A binder for this site on bacterial catechol 2,3-dioxygenase faced a mixed chemical problem. The largely helical surface placed alanines and leucines among acidic, basic and aromatic side chains, so covering its nonpolar parts risked cutting nearby charges off from water.

Target sequence: MIRVKLTSVLVDDQQKAKVFYTEKLGFALKRDIPFGNGASWLTVTAADEPDGTELLLEPVHGVAEAVTFQKALFAAGIPITAFGVDDIHAEYARLTLLGVEFRGSPTKPASGPTTVALNDTCGNYIQLFQIDEAS

Starting minibinder, 90 residues: GTFYKKHKNIRALKRAIKKKFPAIDDDELDDFLDEIESSSEFDDDDEYEAAMRTFEFSEGGYDIKARLFLIKNKNGEYKFTENILSITPQ

Co-folded model of the target and the binder:
């Protein structure tokens, strides 16, 4: 069985991303293995899933087309990826208190979960979505 | 993601926090709880009021630094979560 065990987000500065994703978003640091050139193998997990899927905070490399693509998506307001949350209104309140910039407020469409997009300060919009749970 | 458990009142919230972090100073925690309890202004678009405070305490041979978040809804019900900032051996 194939499983998603690692996925990535391209970031413009890994140390800035480490701080934002751990101290603001609340991910737990899993790996931070330096390559010797200032870049690292930098991964995080959900704080309650230390053995869960790893998110790699990958430096946007020196290929000009990748940098251009990231900037085009950001300018268009298109989130690069989405993360599930257990209570989107509580996360919105928490992250707002931490000074995270949102594009609007949590919105529920006619079909689909409540969502809101945040600026990760690393070149991306990230969409948060409400996980469907009985609670 | 962490499930936010709802607590009916400030006493239940305090018990839940003390159960998870028994070494947090009671007077400091009570001051923080008073902050969110006295908060009563909700705009039509706000689902929650929120407050945060960083605590430093020692437990199990470790010095712990944690940022707690308190969240209150319009019904006077509470939730909390935390971000562990550091754990260092004494």
């Amino acid at each position: 069985m194939i499983r998603v065990k690692l996925t990535s987000v391209l970031v413009d500065d890994q140390q800035k991303a480490k701080v934002f994703y751990t101290e603001k978003l609340g991910f737990a640091l899993k790996r931070d293995i330096p390559f010797g050139n200032g870049a690292s193998w930098l991964t995080v997990t959900a704080a309650d899933e230390p053995d869960g899927t790893e998110l790699l905070l990958e430096p946007v490399h020196g290929v000009a087309e990748a940098v251009t693509f990231q900037k085009a998506l950001f300018a268009a307001g298109i989130p690069i990826t989405a993360f599930g949350v257990d209570d989107i209104h509580a996360e919105y309140a928490r992250l707002t208190l931490l000074g995270v910039e949102f594009r609007g407020s949590p919105t529920k469409p006619a079909s689909g979960p409540t969502t809101v997009a945040l600026n990760d300060t690393c070149g991306n919009y990230i969409q948060l979505f409400q996980i469907d749970e009985a609670s | 993601g962490t499930f936010y458990k709802k607590h009916k009142n400030i006493r239940a919230l305090k018990r839940a926090i003390k159960k998870k972090f028994p070494a947090i100073d009671d007077d400091e925690l009570d001051d923080f709880l008073d902050e969110i309890e006295s908060s009563s202004e909700f705009d039509d678009d706000d689902e929650y009021e929120a407050a945060m405070r960083t605590f430093e305490f020692s437990e199990g041979g470790y010095d712990i630094k944690a940022r707690l978040f308190l969240i209150k809804n319009k019904n006077g019900e509470y939730k909390f979560t935390e971000n562990i900032l550091s754990i260092t051996p004494q």

All structures here were computed, and every effect on binding is a prediction drawn from them, not a measurement. Each design was made from, and compared with, the best one up to that point, called the template.

## Design 1: Asp43Leu

The binder's loop residue Asp43, which had no stable contact with the target, became leucine. The change was predicted to be harmful, and the starting sequence remained the template. The variant could not be placed reliably on the target, so there were no contacts to explain the loss.

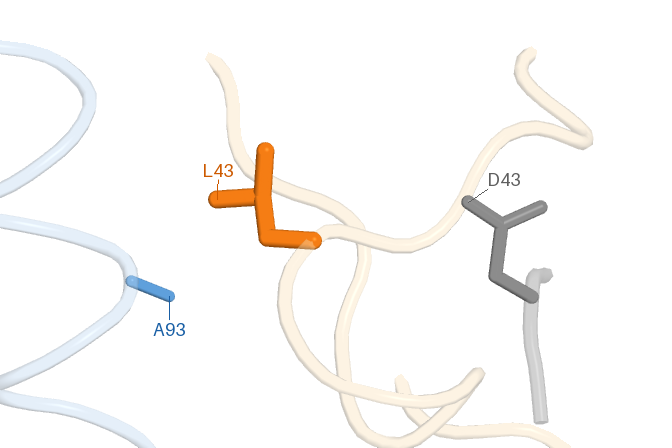
Asp43Leu near target Ala93, with the variant laid onto the earlier pose; the old side chain is gray, the new one orange and the target blue. Only one of the repeated predictions is pictured each time, with dashes for its possible hydrogen bonds; a bond that most other predictions lack is treated as absent in the text.

## Design 2: Phe3Trp and Asp46Ser

Two binder loop residues were replaced, neither of which had engaged the target consistently. Together the changes were predicted to be helpful, and both entered the template. Trp3 lay against target Ala90 and Arg94 and hydrogen-bonded to Glu91, while Ser46 found no steady partner and binder Tyr4 left target Asp87. The indole, with its broad face and NH donor, was a plausible source of the gain, although this design did not separate the two changes.

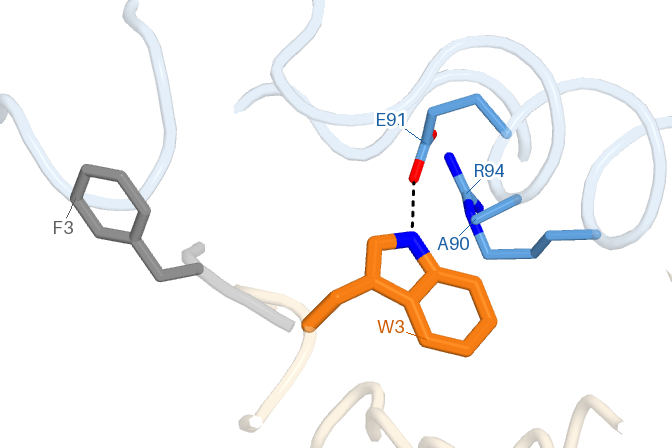
Phe3Trp beside target Ala90, Glu91 and Arg94, with the old binder laid onto the new pose.

## Design 3: Tyr48Thr and Ala50Val

In the template, the binder's loop residue Tyr48 hydrogen-bonded to target Asp87 and rested on Asp87, His89 and Ala90. Ala50, in the first strand, only grazed target Ala93 and Leu97. Replacing both was predicted to be very harmful, and neither change was kept. No dependable model of the complex emerged. Threonine was probably too short to stand in for tyrosine, though the branched valine may also have crowded the target helix.

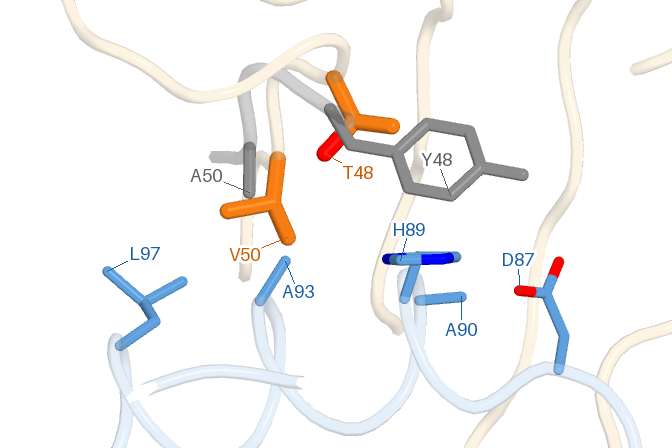
Tyr48Thr and Ala50Val with target Asp87, His89, Ala90, Ala93 and Leu97.

## Design 4: Asp45Asn, Tyr48Glu and Phe69Tyr

Binder Tyr48 was changed again, along with Asp45, a loop residue touching target Ser105, and Phe69, which reached from the second strand to target Arg94 and Leu98. The prediction was strongly harmful, with no trustworthy placement, and the template stood. Glu48 would have brought a negative charge near target Asp87, and Tyr69 a hydroxyl near Leu98. Either could have been costly, but the three effects could not be separated.

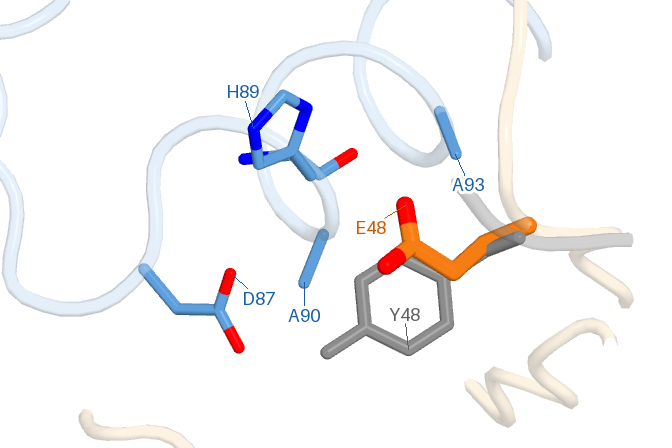
Tyr48Glu with target Asp87, His89, Ala90 and Ala93.

## Design 5: Asp45Glu and Phe69Tyr

This design lengthened the binder's acidic side chain beside target Ser105 and again added a hydroxyl to the ring facing target Arg94 and Leu98. The pair was predicted to be very harmful and was dropped. The binding arrangement was uncertain even with Tyr48 intact. Suspicion therefore fell on Tyr69, since burying an unpaired hydroxyl is expensive, but Glu45 could have contributed.

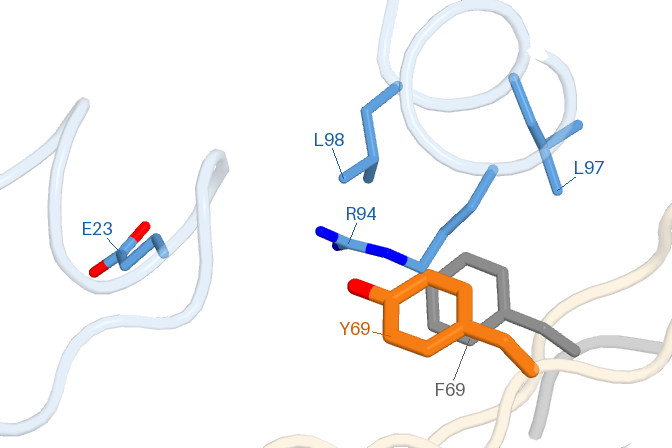
Phe69Tyr among target Glu23, Arg94, Leu97 and Leu98.

## Design 6: Asp45Ser and Glu47Leu

Two acids were removed from the binder loop, Asp45 at target Ser105 and Glu47 at target His89. Their replacement was predicted to be harmless but offered no advantage, so the template was unchanged. Ser45 brushed target Tyr92 and Ser105, and Leu47 kept the packing against His89. Neither negative charge appeared essential in this setting.

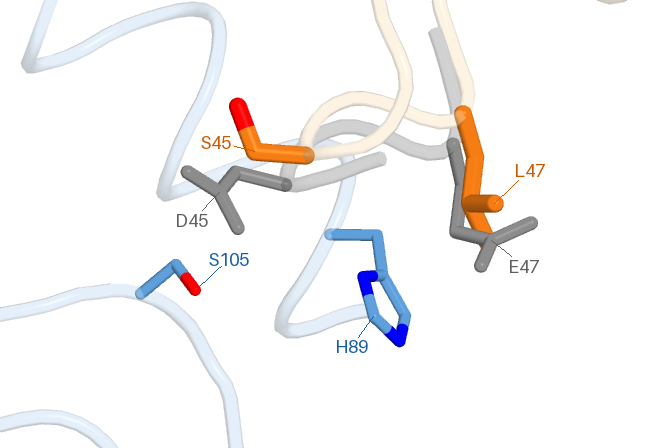
Asp45Ser and Glu47Leu with target His89 and Ser105.

## Design 7: Asn83Gln

Asn83, in the binder's third strand, made only glancing contact with target Glu23 and Arg94. Lengthening it to glutamine was predicted to be helpful, and the change was carried forward. Gln83 formed a hydrogen bond to the backbone of target Glu23. As the only change, it earned the credit, most likely because the extra methylene brought the same amide chemistry within comfortable reach.

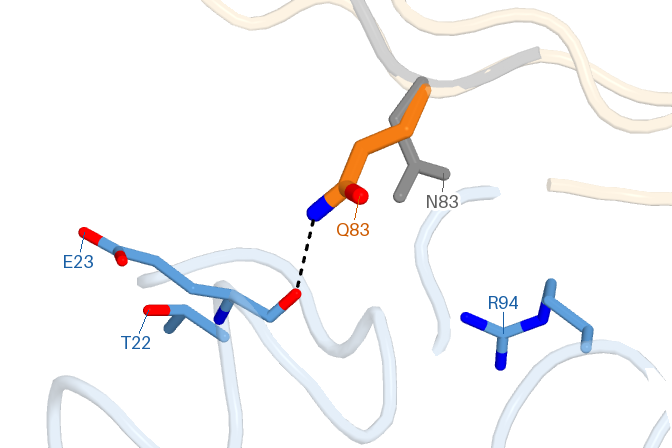
Asn83Gln with target Thr22, Glu23 and Arg94.

## Design 8: Thr2Lys, Arg11Lys, Ile24Val and Asp43Leu

Of these binder residues, only Thr2 had a regular partner, hydrogen-bonding to target Asp48. Arg11 in the first helix and the loop residues Ile24 and Asp43 had none. The set was predicted to be helpful and became the template.

Lys2 lost the hydrogen bond, and Lys11 and Val24 made no lasting contact. Leu43 settled against target Ala93 and Thr96, while target Tyr92 gained a backbone hydrogen bond from binder Asp44 and packing from Ser46. A better seated loop may explain the gain. Yet Asp43Leu alone had been predicted to harm the starting design, so any benefit from it apparently depended on the surrounding sequence.

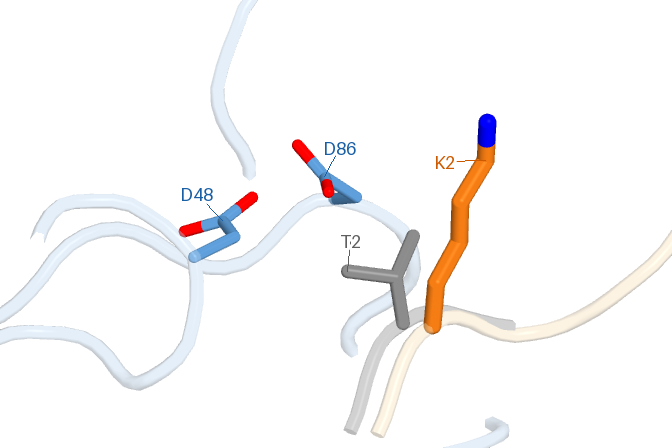
Thr2Lys with target Asp48 and Asp86.

## Design 9: Asp44Glu

Binder Asp44, whose backbone hydrogen-bonded to target Tyr92, was exchanged for the longer acid. The predicted effect was neutral, and the template kept its aspartate. Glu44 only skimmed Tyr92, suggesting that the hydrogen bond had contributed little by itself.

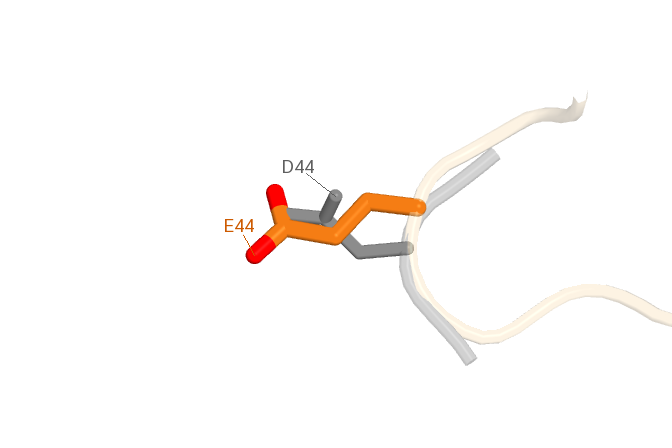
Asp44Glu, with no target residue close enough to be drawn.

## Design 10: Glu47Gln, Arg67Met and Phe69Trp

Binder Glu47 had lain against target His89. On the second strand, Arg67 and Phe69 shared target Leu98, with Phe69 also meeting Arg94. Changing all three was predicted to be severely harmful, and the design was discarded. It had no reliable docked structure. Tryptophan may have been too bulky for the space phenylalanine occupied, though the other changes remained possible causes.

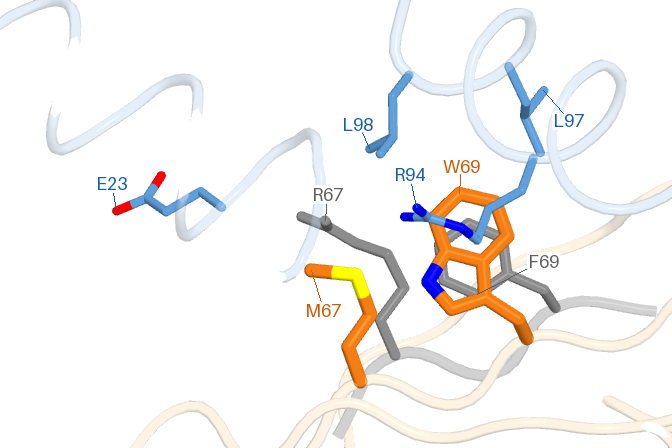
Phe69Trp and Arg67Met with target Glu23, Arg94, Leu97 and Leu98.

## Design 11: Trp3Phe, Ser46Asp and Met52Ala

Two binder residues reverted: Trp3, which touched target Ala90, Glu91 and Arg94, and Ser46, which touched Tyr92. Met52, covering target Leu97 and Leu98 from the first strand, was shortened to alanine. The combination was predicted to do considerable harm and was not retained.

Phe3 still packed but could not hydrogen-bond to Glu91, and Ala52 scarcely reached Leu97. Binder Asp46 and Gln83 gained hydrogen bonds to target His89 and the Thr22 backbone, respectively, while Asp44 and Tyr48 lost theirs and Glu47 left His89. The new bonds apparently could not offset these losses and the uncovered leucines.

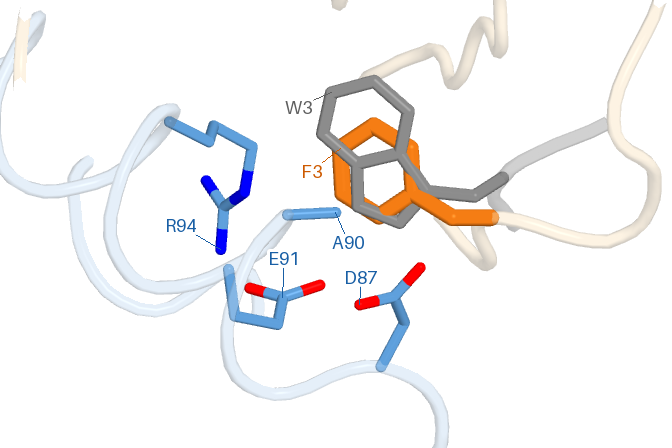
Trp3Phe with target Asp87, Ala90, Glu91 and Arg94.

## Design 12: Trp3Phe, Ser46Val and Gln83Lys

Binder Trp3 and Ser46, with the same template contacts, were now changed alongside Gln83, the partner of the target Glu23 backbone. This too was predicted to be very harmful, leaving the template in place. Phe3 had no persistent contact, Val46 stayed on target Tyr92, and Lys83 bonded to the target Thr22 backbone instead. Binder Asp44 lost its bond to Tyr92. Removal of the indole, shared with the previous design, seemed a likely contributor.

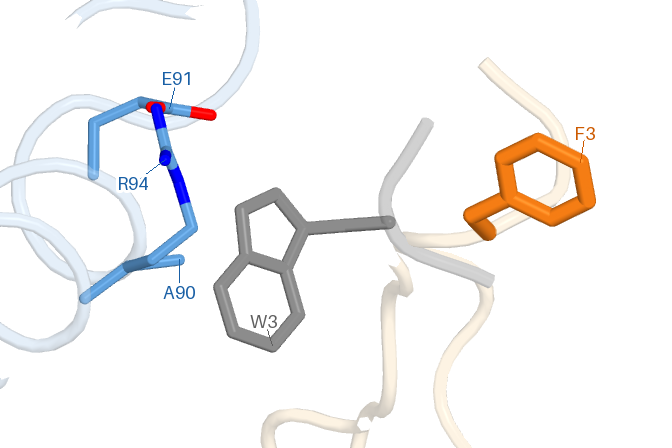
Trp3Phe with target Ala90, Glu91 and Arg94.

## Design 13: His7Gln, Asp44Glu and Ala51Lys

In the binder, His7 sat in a loop without a regular target partner, Asp44 bonded through its backbone to target Tyr92, and Ala51 lightly touched target Leu97. The three changes were predicted to be helpful and were adopted.

Their own contacts did not explain why: Gln7 remained unengaged, and Glu44 and Lys51 only brushed Tyr92 and Leu97. Elsewhere, binder Trp3 added a backbone hydrogen bond to target Asp86 and packing on Asp87, and binder Glu47 bonded to His89, although Tyr48 lost its bond to Asp87. The benefit may have been indirect.

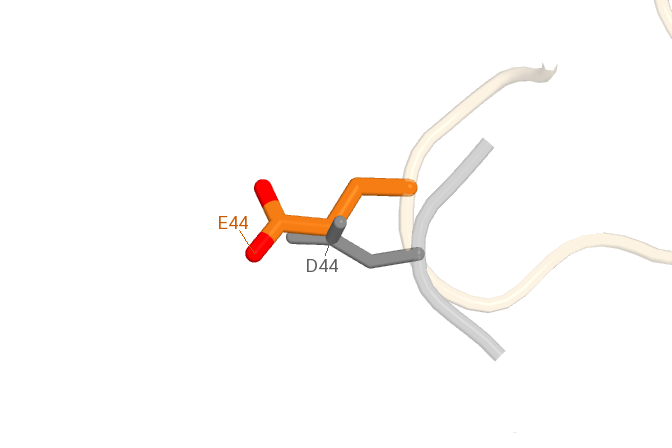
Asp44Glu, shown without target residues because none lay near enough.

## Design 14: Lys2Ile, Ala50Val, Met52Ile and Phe69Leu

Binder Lys2 had grazed target Asp86, and Ala50 had grazed Ala93 and Leu97, while Met52 and Phe69 together covered target Arg94, Leu97 and Leu98. Putting branched aliphatic residues at all four positions was predicted to be highly harmful, and none was kept. The complex could not be modelled with confidence. The strand positions had stayed nonpolar, which suggested that shape mattered as well as hydrophobicity.

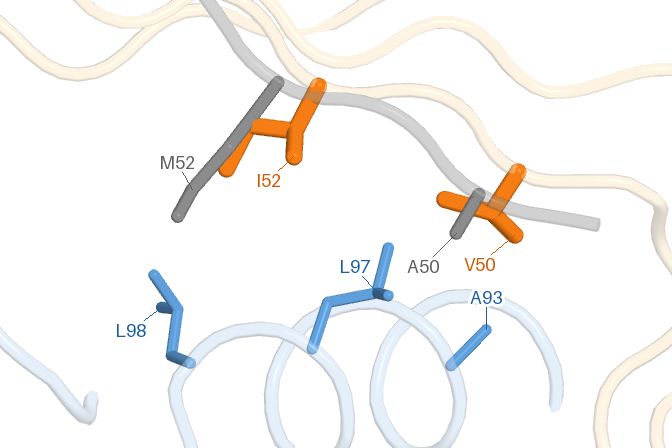
Ala50Val and Met52Ile with target Ala93, Leu97 and Leu98.

## Design 15: Ile71Leu and Ile87Lys

Ile71, on the binder's second strand, rested on target Ala90, whereas binder Ile87, on the third, had no steady contact. Predicted to be helpful, the two changes joined the template. Leu71 reached both Ala90 and Ala93, Lys87 stayed unengaged, and binder Glu47 lost its hydrogen bond to target His89. Leucine's more distant branch point may have suited the low alanine surface, though a contribution from Lys87 could not be excluded.

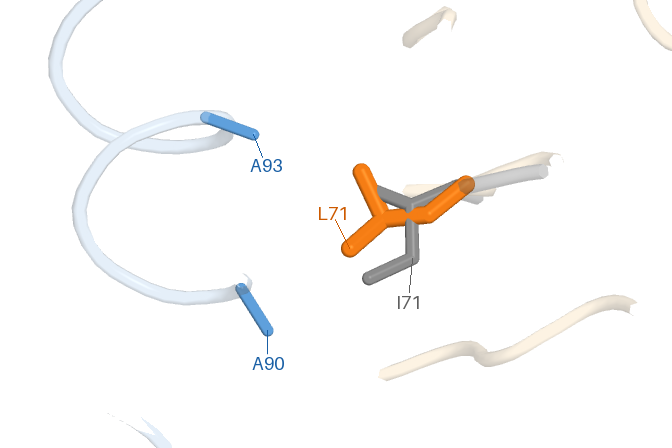
Ile71Leu with target Ala90 and Ala93.

## Design 16: Trp3Phe and Glu82Pro

Binder Trp3 now hydrogen-bonded to target Asp86 and Glu91 and lay across Asp87, Ala90 and Arg94. Glu82, in the binder's third strand, had no regular target partner. Replacing them was predicted to be harmful, so the template held. Phe3 packed against Ala90, Glu91 and Arg94 without either hydrogen bond, and Pro82 made no stable contact. The missing bonds offered one explanation, but proline, lacking a backbone NH, could also have disturbed the strand.

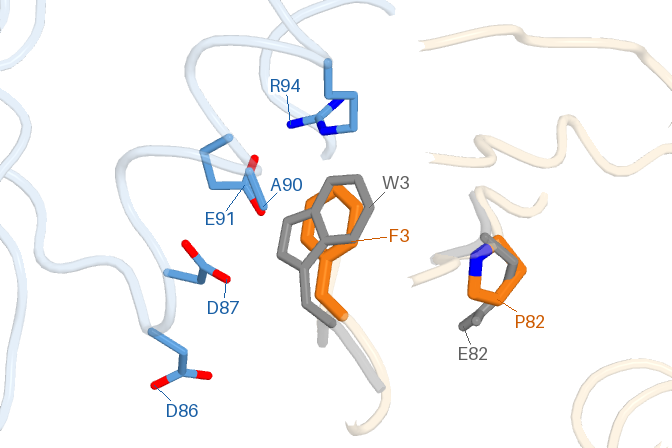
Trp3Phe and Glu82Pro with target Asp86, Asp87, Ala90, Glu91 and Arg94.

## What the predictions favored

Design 15 was the best overall, predicted to be far better than the start and with a confidently modelled interface.

Final sequence: GKWYKKQKNIKALKRAIKKKFPAVDDDELDDFLDEIESSSEFLEDSEYEAKMRTFEFSEGGYDIKARLFLLKNKNGEYKFTEQILSKTPQ

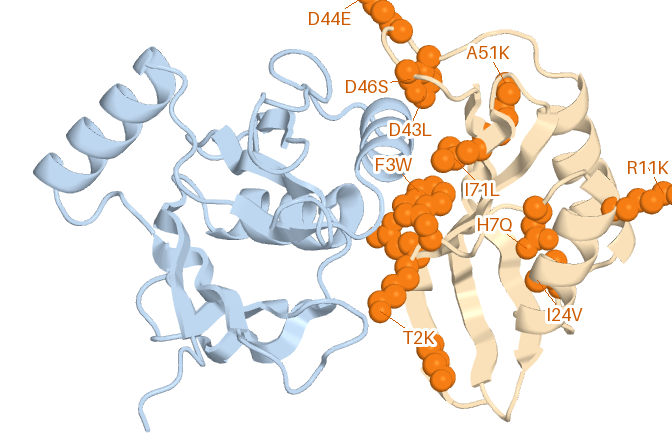
The final complex, with the target pale blue, the binder pale orange and side chains that differ from the start as orange spheres.

The predictions favored well-fitted nonpolar cover along the target helix from His89 to Leu98. The binder supplied tryptophan at 3, which combined packing with a hydrogen bond to target Glu91, and tyrosine at 48 over His89, Ala90 and Ala93. Leucines at 43 and 71 covered target Ala90, Ala93 and Thr96, although Leu43 was favored only alongside other changes. Binder Met52, Arg67 and Phe69 gathered around target Leu98.

At the polar edges, the favored binder had a glutamine at 83 to reach the backbone of target Thr22 and Glu23, and a serine at 46 against Tyr92. Binder Lys79 formed a salt bridge with target Asp87, though it was never varied.

The predictions argued against returning binder position 3 to phenylalanine, replacing Tyr48, Met52 or Phe69, or putting valine at 50. Those substitutions always came with other changes, so these warnings rest on recurring patterns and not on isolated tests.